Nanobody design against a GntR-family transcriptional regulator

The site on this GntR-family transcriptional regulator from Alphaproteobacteria is a mostly helical surface where acidic and basic side chains lie among small nonpolar ones. A binder has to cover the nonpolar patches while accommodating charges of both signs and replacing the hydrogen bonds that polar groups make to water. All structures here are models, and every effect on binding is a prediction drawn from them, not a measurement.

Target sequence: MSTRSLKNAGSDGDAHAWANPITKENLGDRAYLALREALMGGQLKPGEKLRLRPMSKRFGISATPMREAFLRLVSLDALALDARGTAMVPELTRAELIEIRNIRLDLEGRAAAAAAVNAPEAQIDALEAMHAQLSRAFEAGDHAQAIDLNTQFHLHLCRAGGMPILLEIVENLWVRCGPLLSHLYDGGNPFRDVHPHVTVIEGLRARDPDVTQRAICHDIEHGGQGLLRHAKAEAEAGARSAAR

Starting nanobody: QVQLVESGGGLVQAGGSLRLSCAVSGRIDDTYALGWFRQAPGKEREFVATILVLSGFILYADSVKGRFTISRDTAKNMVFLQMNSLKIEDTALYYCAVRSFRNGNSSENDEAYTYWGQGTQVTVSS

A model of the two together, with the target as the first chain:
Amino acid sequence: MSTRSLKNAGSDGDAHAWANPITKENLGDRAYLALREALMGGQLKPGEKLRLRPMSKRFGISATPMREAFLRLVSLDALALDARGTAMVPELTRAELIEIRNIRLDLEGRAAAAAAVNAPEAQIDALEAMHAQLSRAFEAGDHAQAIDLNTQFHLHLCRAGGMPILLEIVENLWVRCGPLLSHLYDGGNPFRDVHPHVTVIEGLRARDPDVTQRAICHDIEHGGQGLLRHAKAEAEAGARSAAR
Amino acid sequence: QVQLVESGGGLVQAGGSLRLSCAVSGRIDDTYALGWFRQAPGKEREFVATILVLSGFILYADSVKGRFTISRDTAKNMVFLQMNSLKIEDTALYYCAVRSFRNGNSSENDEAYTYWGQGTQVTVSS
């Protein structure tokens, strides 16, 4: 009895019996993150079905962690289940896209204003480089890369706002609207003059929170107009299909 | 140094229009924004409009949006304020102002502006 009380009882004893060994593999979490990035970057299309076994083979994992990743995305409304229980990329309605846009205006605008006050110059430099890459991708006709760089610009701007809870909320909105972003440039370049990202960077460098906020909100409102037209067309296409 | 001279003020009836001009002279190589402010008797100076030098991005006060238009002639170093549908409440001394990149503040805050003109009076009668 006498020697037991001094031999690291806190780490060997009853006080930590609830602590189990951590598994060395987090395959479900890694599959979840990979799917999440693909959704945000527009690499999965609306209505696309994600079948368990082909996707498991693609990732080189078993069905259990793959199903875990799918169900986690379903719980976030980033994936839906069809009538047979198959995971699929949901199709946003016009009403859902408008609601997401309005929330993004509030949250990304707030983050942009905070970034103007607080972001280090290195973060502003990174945003400028990212927009330069976006411009080159768009001019080269690489819309997939331009879409991904646009997503990254918005998320990095939000990160520069220094509000990690806000960033998480914004990321979840981007996961849900990301597949529809494949249509972002279907109507060509939405901006005739200076791209709003340039004005965002200008406001950041001048430490002007009002300009920075208004510039990113202008980008969201006008850059996304093509998405609204496509969402309405998808709703009309769905109605026509249902009427059959 | 930067110097500013406003002109175009005067007396006008409500519903009328005026065009203010601001001649900008001197070196402006670190200029971020050009703006219009106004001050009514007994009131604090308030923001009217600003235009960013590099992008041309424009901000308006809510009270003038849709009625006033700021513009710039870079070749002549001029800033303009086209004021339409004037109201009695628009009666004020109107100032042109310049802001550099060095002043970390909102473009709506007059403390962000380094150089000011003498002002031009706008009087709107009923």
């Amino acid at each position: 009895m006498s020697t037991r009380s001094l031999k690291n009882a806190g780490s060997d004893g009853d006080a930590h019996a609830w602590a189990n060994p951590i598994t060395k593999e987090n395959l479900g979490d890694r599959a979840y993150l990979a799917l999440r990035e693909a959704l945000m970057g527009g690499q999965l299309k609306p209505g696309e079905k994600l079948r368990l076994r082909p996707m498991s083979k693609r990732f080189g994992i078993s069905a259990t962690p793959m199903r875990e990743a799918f169900l986690r995305l379903v719980s976030l409304d980033a994936l839906a289940l069809d009538a047979r229980g198959t995971a699929m990329v949901p199709e946003l309605t016009r009403a859902e896209l408008i609601e997401i846009r309005n929330i993004r205006l509030d949250l990304e605008g707030r983050a942009a204003a905070a970034a103007a006050v607080n972001a280090p110059e290195a973060q502003i430099d990174a945003l400028e480089a990212m927009h330069a890459q976006l411009s080159r991708a768009f001019e080269a006709g690489d819309h997939a890369q331009a879409i991904d760089l646009n997503t990254q610009f918005h998320l990095h701007l939000c990160r520069a706002g220094g509000m990690p809870i806000l960033l998480e909320i914004v990321e979840n909105l981007w996961v849900r609207c990301g597949p529809l972003l494949s249509h972002l440039y279907d109507g060509g370049n939405p901006f005739r003059d200076v791209h709003p990202h340039v004005t965002v960077i200008e406001g950041l460098r001048a430490r002007d929170p009002d300009v920075t906020q208004r510039a990113i909100c202008h980008d969201i409102e006008h850059g996304g107009q093509g998405l609204l037209r496509h969402a309405k067309a998808e709703a009309e296409a769905g109605a026509r299909s249902a009427a059959r | 140094q930067v110097q500013l001279v406003e002109s175009g003020g005067g007396l006008v009836q409500a519903g009328g229009s005026l065009r203010l001009s601001c001649a900008v002279s001197g070196r402006i190589d670190d200029t971020y924004a050009l703006g219009w402010f106004r001050q009514a008797p007994g009131k604090e100076r308030e923001f009217v409009a600003t235009i960013l030098v590099l992008s041309g991005f424009i901000l308006y006060a809510d009270s003038v949006k849709g009625r006033f238009t700021i513009s710039r002639d870079t070749a002549k170093n001029m800033v303009f304020l086209q004021m339409n549908s004037l109201k009695i409440e628009d009666t004020a001394l109107y100032y042109c102002a310049v802001r550099s990149f060095r002043n970390g503040n909102s473009s709506e805050n007059d403390e962000a502006y380094t150089y000011w003109g003498q002002g031009t009076q706008v009087t709107v009668s009923s």

Numbering runs sequentially along each chain and follows no antibody scheme. Every edit is to the binder, and each variant is compared with the parent, the best design up to that point.

1. Gly104→Pro changes a CDR3 residue that only grazes the target's Ala206 and Arg207. The variant scores about level with the parent, which is retained. The proline ring rests against the target's Arg207, and the binder's Phe57 picks up contact with the target's His218. The loop apparently tolerates a more rigid backbone here, without a net gain.

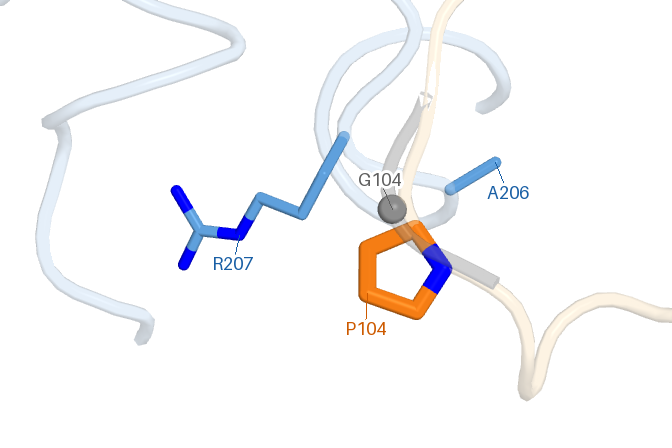
Gly104→Pro beside the target's Ala206 and Arg207, with the old side chain in gray, the new one in orange and target residues in blue. In every panel, a dashed line is a polar contact in that particular model; only those that persist from model to model count as bonds in the text.

2. Arg99→Lys edits a CDR3 residue that hydrogen-bonds to the backbone of the target's Ala206 and forms a salt bridge with its Asp208. The modelled interface improves, and this variant becomes the parent. Lysine keeps the backbone bond but gives up the salt bridge. Elsewhere, the binder's Leu59 gains contact with the target's Asp210, while its Leu52 loses contact with the target's Glu202. The smaller charged head may fit more easily, but the contacts do not clearly explain the gain.

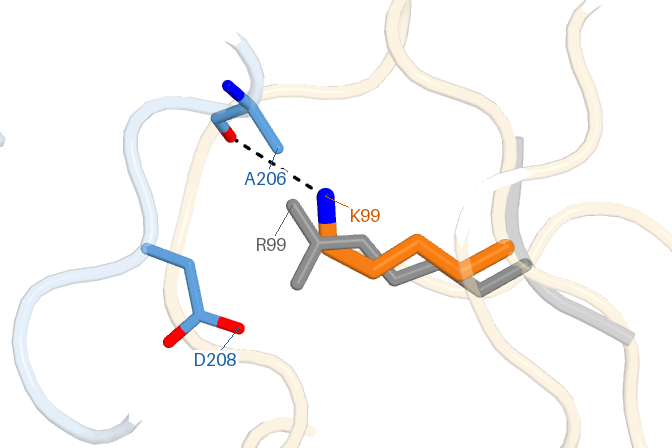
Arg99→Lys with the target's Ala206 and Asp208.

3. Phe57→Trp and Gly104→Glu are made together. In CDR2, Phe57 lies against the target's Thr199, Arg214, Ala215 and His218, while Gly104 skims its Ala206 and Arg207. The variant scores far below the parent and is dropped. No reliable binding pose emerges. The indole may be too large for the helical patch, or glutamate may disturb CDR3, and the two effects cannot be separated.

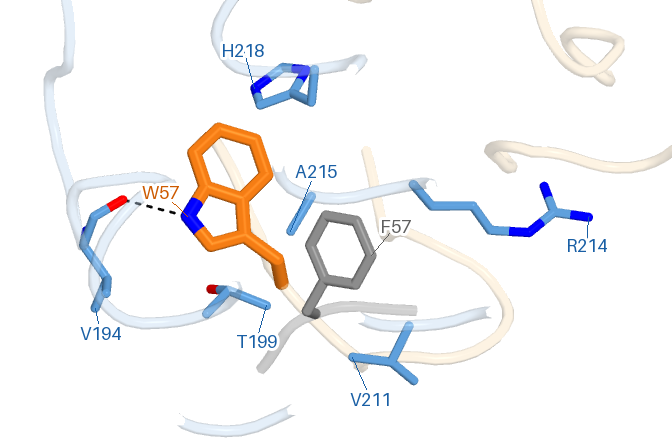
Phe57→Trp among the target's Val194, Thr199, Val211, Arg214, Ala215 and His218.

4. Leu52→Tyr comes with Gly104→Tyr. Leu52, in CDR2, makes a nonpolar contact with the target's Val211, and Gly104 is at the fringe of its Ala206 and Arg207. This pair is predicted to bind much more weakly, so the parent stays. The model cannot place the binder with confidence. Either new ring could crowd the interface.

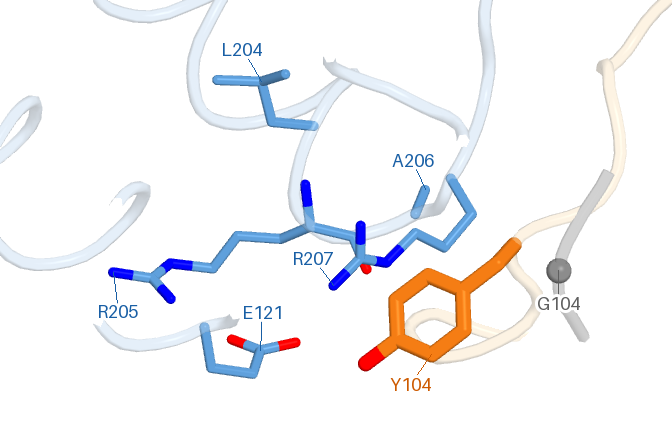
Gly104→Tyr, overlaid on the parent's pose, near the target's Glu121, Leu204, Arg205, Ala206 and Arg207.

5. Ser106→Pro replaces a CDR3 serine that sits against the target's Pro209 and hydrogen-bonds to its Asp210. The edit is expected to reduce affinity sharply and is not kept. There is no dependable pose to inspect. Proline has neither a hydroxyl nor a backbone NH to offer a carboxylate, so it probably forfeits the bond, and it may also distort the loop.

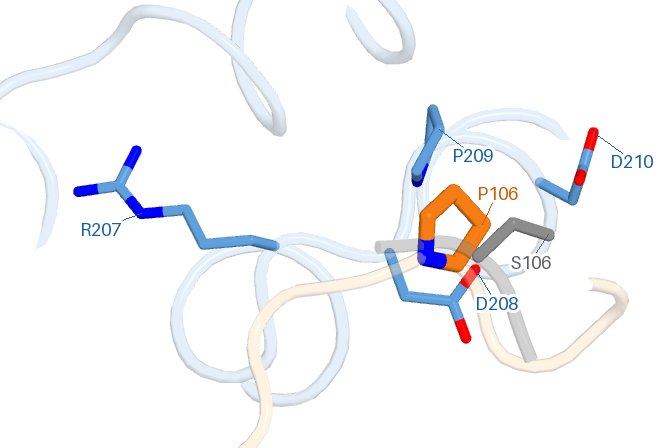
Ser106→Pro, overlaid on the parent's pose, beside the target's Arg207, Asp208, Pro209 and Asp210.

6. Asn105→Gln lengthens a CDR3 residue whose backbone hydrogen-bonds to the backbone of the target's Arg207. The modelled interface deteriorates greatly, and the parent stands. Gln105 merely brushes the target's Arg207 and Asp208, with the bond gone. The binder's Leu59 also loses contact with the target's Asp210, and its Ser106 with the target's Pro209. Since a side-chain edit removes a main-chain bond, asparagine may be supporting the local loop shape, as it often does in turns.

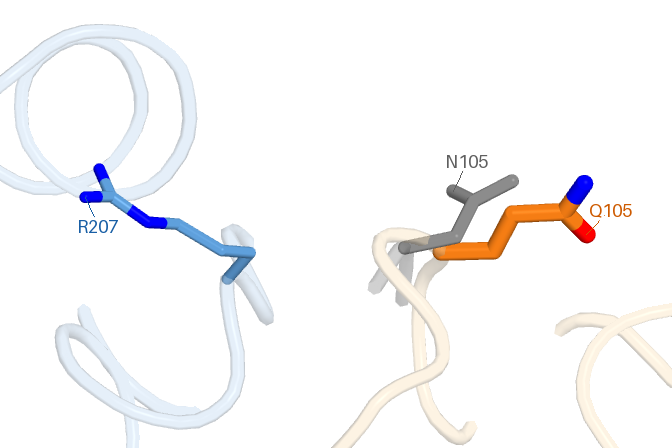
Asn105→Gln next to the target's Arg207.

7. Ser55→Phe alters a CDR2 residue that touches the target's Val194 and hydrogen-bonds to its Glu202 through both backbone and side chain. The variant is predicted to bind far worse and is set aside. Its placement on the target is uncertain. A likely reason is that phenylalanine removes the hydroxyl and puts a bulky nonpolar ring beside a carboxylate that needs donors.

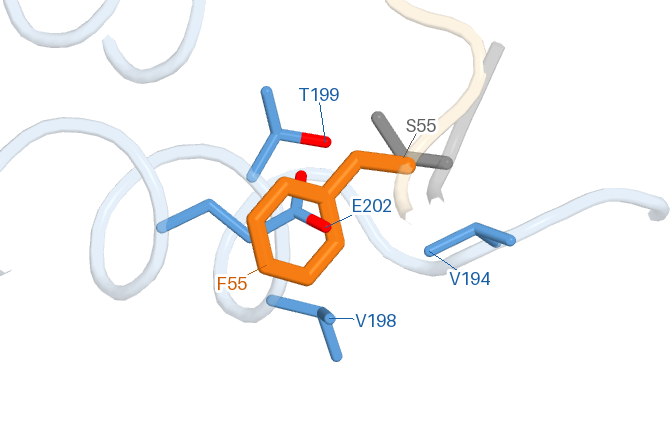
Ser55→Phe, overlaid on the parent's pose, with the target's Val194, Val198, Thr199 and Glu202.

8. Tyr32→His changes a CDR1 ring that spans the target's Glu202, Ala206 and Asp208 and hydrogen-bonds to the last of these. It scores well below the parent, by a large margin, and is discarded. Histidine keeps a bond to the target's Asp208 but packs only against Ala206. The binder's Leu52 regains the target's Glu202, while its Leu59 loses the target's Asp210. The hydrogen bond alone seems insufficient, suggesting that tyrosine's reach and broad face matter.

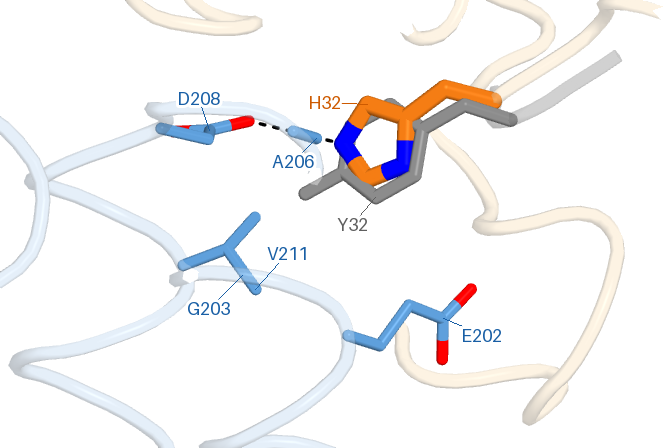
Tyr32→His among the target's Glu202, Gly203, Ala206, Asp208 and Val211.

9. Phe57→His is paired with Asn105→Leu. Phe57 covers the target's Thr199, Arg214, Ala215 and His218, and Asn105 makes the backbone bond to its Arg207. Together the edits are expected to reduce affinity greatly, and neither is carried forward. No trustworthy pose is found. Losing asparagine could be enough, given variant 6, so the effect of a smaller, more polar ring at position 57 remains unknown.

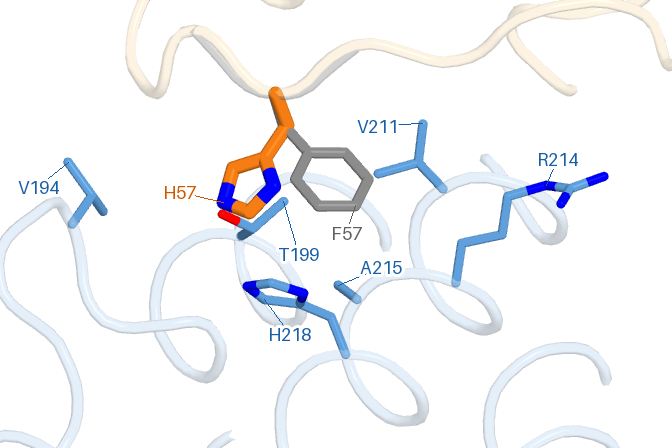
Phe57→His, overlaid on the parent's pose, among the target's Val194, Thr199, Val211, Arg214, Ala215 and His218.

10. Asn105→Val is a single edit at the residue that pairs its backbone with the target's Arg207. The variant is predicted to bind much more weakly, leaving the parent in place. The binder again has no well-defined position. Valine branches close to the main chain and restricts its angles, which fits the idea that this loop needs a conformation that asparagine adopts more readily.

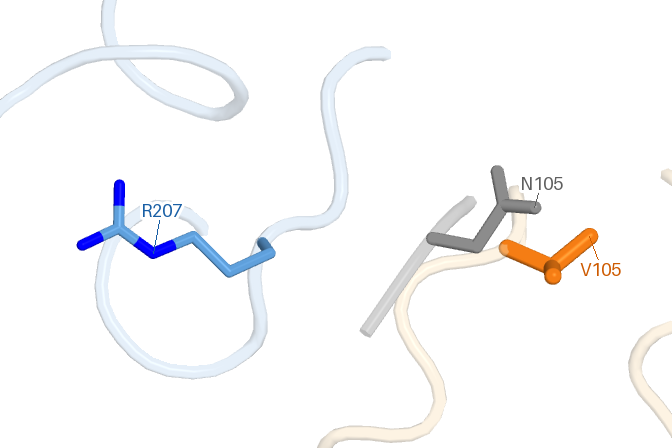
Asn105→Val next to the target's Arg207.

11. Glu108→Arg reverses a charge in CDR3. The glutamate forms a salt bridge with the target's Arg214 but also lies against its like-charged Asp210. The variant is predicted to bind more tightly and becomes the parent. Arg108 packs against the target's Asp210, although no salt bridge appears, and the binder's framework Lys65 is no longer close to the target's Arg214. Relief of these two like-charge pairings plausibly outweighs the lost bridge.

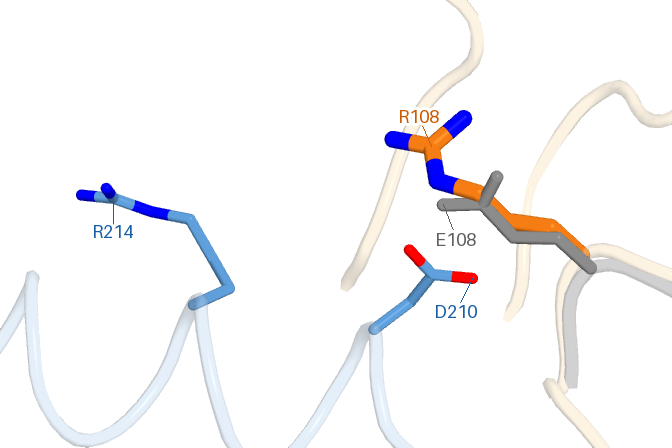
Glu108→Arg with the target's Asp210 and Arg214.

12. Ser106→Asn swaps one polar group for another at the residue that hydrogen-bonds to the target's Asp210. The modelled interface deteriorates severely, so serine stays. Asn106 touches the target's Asp210 without bonding to it, and the binder's Leu59 loses contact with the target's Val211. Taken with variant 5, this suggests that the position needs serine's short donor geometry, and that polarity alone is not enough.

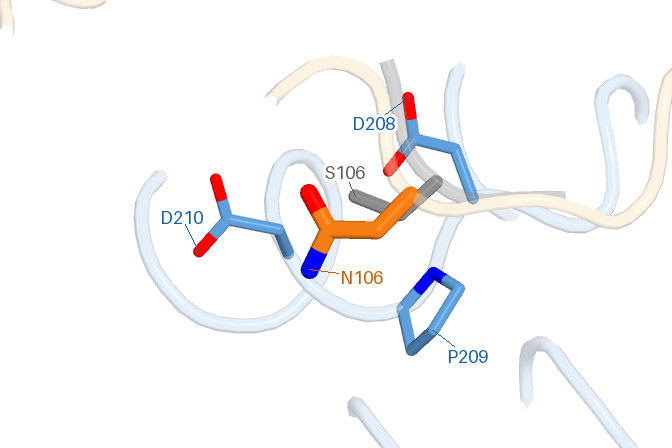
Ser106→Asn beside the target's Asp208, Pro209 and Asp210.

13. Leu54→Lys is combined with Gly104→Pro. Leu54, in CDR2, makes only marginal contact with the target's Glu202, as Gly104 does with its Ala206 and Arg207. The variant scores above the parent and replaces it, with both edits retained. Pro104 rests on the target's Arg207, while Lys54 stays at the edge of its Glu202. Lysine may add longer-range attraction, and proline may steady the loop. Proline alone was neutral in variant 1, but on a different parent, so neither edit can take sole credit.

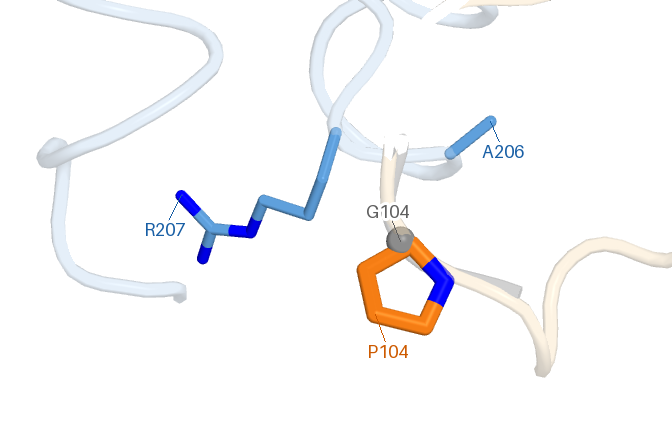
Gly104→Pro beside the target's Ala206 and Arg207.

14. Pro104→Phe accompanies Ser106→Trp. Pro104 lies against the target's Arg207, and Ser106 touches its Pro209 and bonds to its Asp210. The variant is predicted to bind far worse and is not adopted. Phe104 still meets the target's Arg207, and Trp106 covers its Pro209 and Asp210 without the hydrogen bond. The binder's Lys99 trades its bond to the target's Ala206 for a salt bridge with Asp208, and the backbones of the binder's Ser107 and Arg108 now bond to the target's Asp210. Meanwhile, the target's Glu202 loses contact with the binder's Tyr32 and its bond to the Ser55 backbone. The bulky pair seems to shift the binder, with the new bonds failing to compensate.

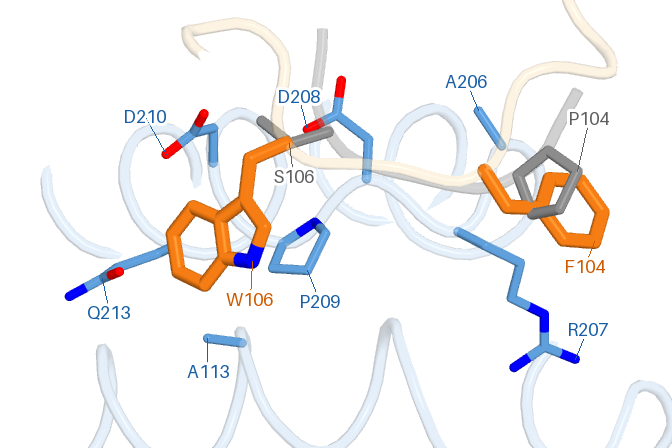
Ser106→Trp and Pro104→Phe near the target's Ala113, Ala206, Arg207, Asp208, Pro209, Asp210 and Gln213.

The best design overall is variant 13, which carries Leu54→Lys, Arg99→Lys, Gly104→Pro and Glu108→Arg. It is predicted to bind far better than the starting nanobody, and its interface is modelled with confidence.

Final nanobody: QVQLVESGGGLVQAGGSLRLSCAVSGRIDDTYALGWFRQAPGKEREFVATILVKSGFILYADSVKGRFTISRDTAKNMVFLQMNSLKIEDTALYYCAVKSFRNPNSSRNDEAYTYWGQGTQVTVSS

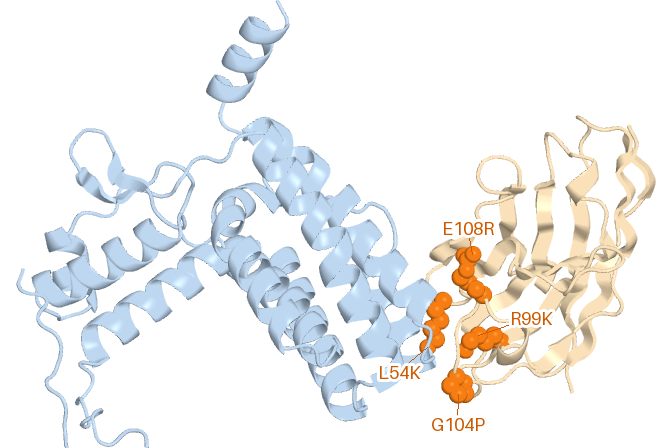
The whole final complex, with the target in pale blue, the binder in pale orange and the side chains that differ from the start as orange spheres.

The predictions favor a binder that meets this target's acidic residues with well-placed donors: Ser55 for the target's Glu202, Tyr32 and Ser107 for its Asp208, and Ser106 for its Asp210. Position 32 seems to need a broad ring as well, and position 105 an asparagine to preserve the backbone pairing with the target's Arg207. The binder's Leu52, Phe57 and Leu59 provide nonpolar cover from the target's Val211 to His218, and its Phe101 covers the target's Arg205 and Ala206, though none of these four is tested alone.

Among charged residues, the models prefer lysine to arginine at binder position 99 and arginine to glutamate at 108, even though each change costs a salt bridge. Lys54 and Pro104 are favored as a pair. The predictions argue against an acid beside the target's Asp210, against replacing the binder's Ser55, Asn105 or Ser106, and, less certainly because those edits come in pairs, against larger rings at positions 52, 57 and 104.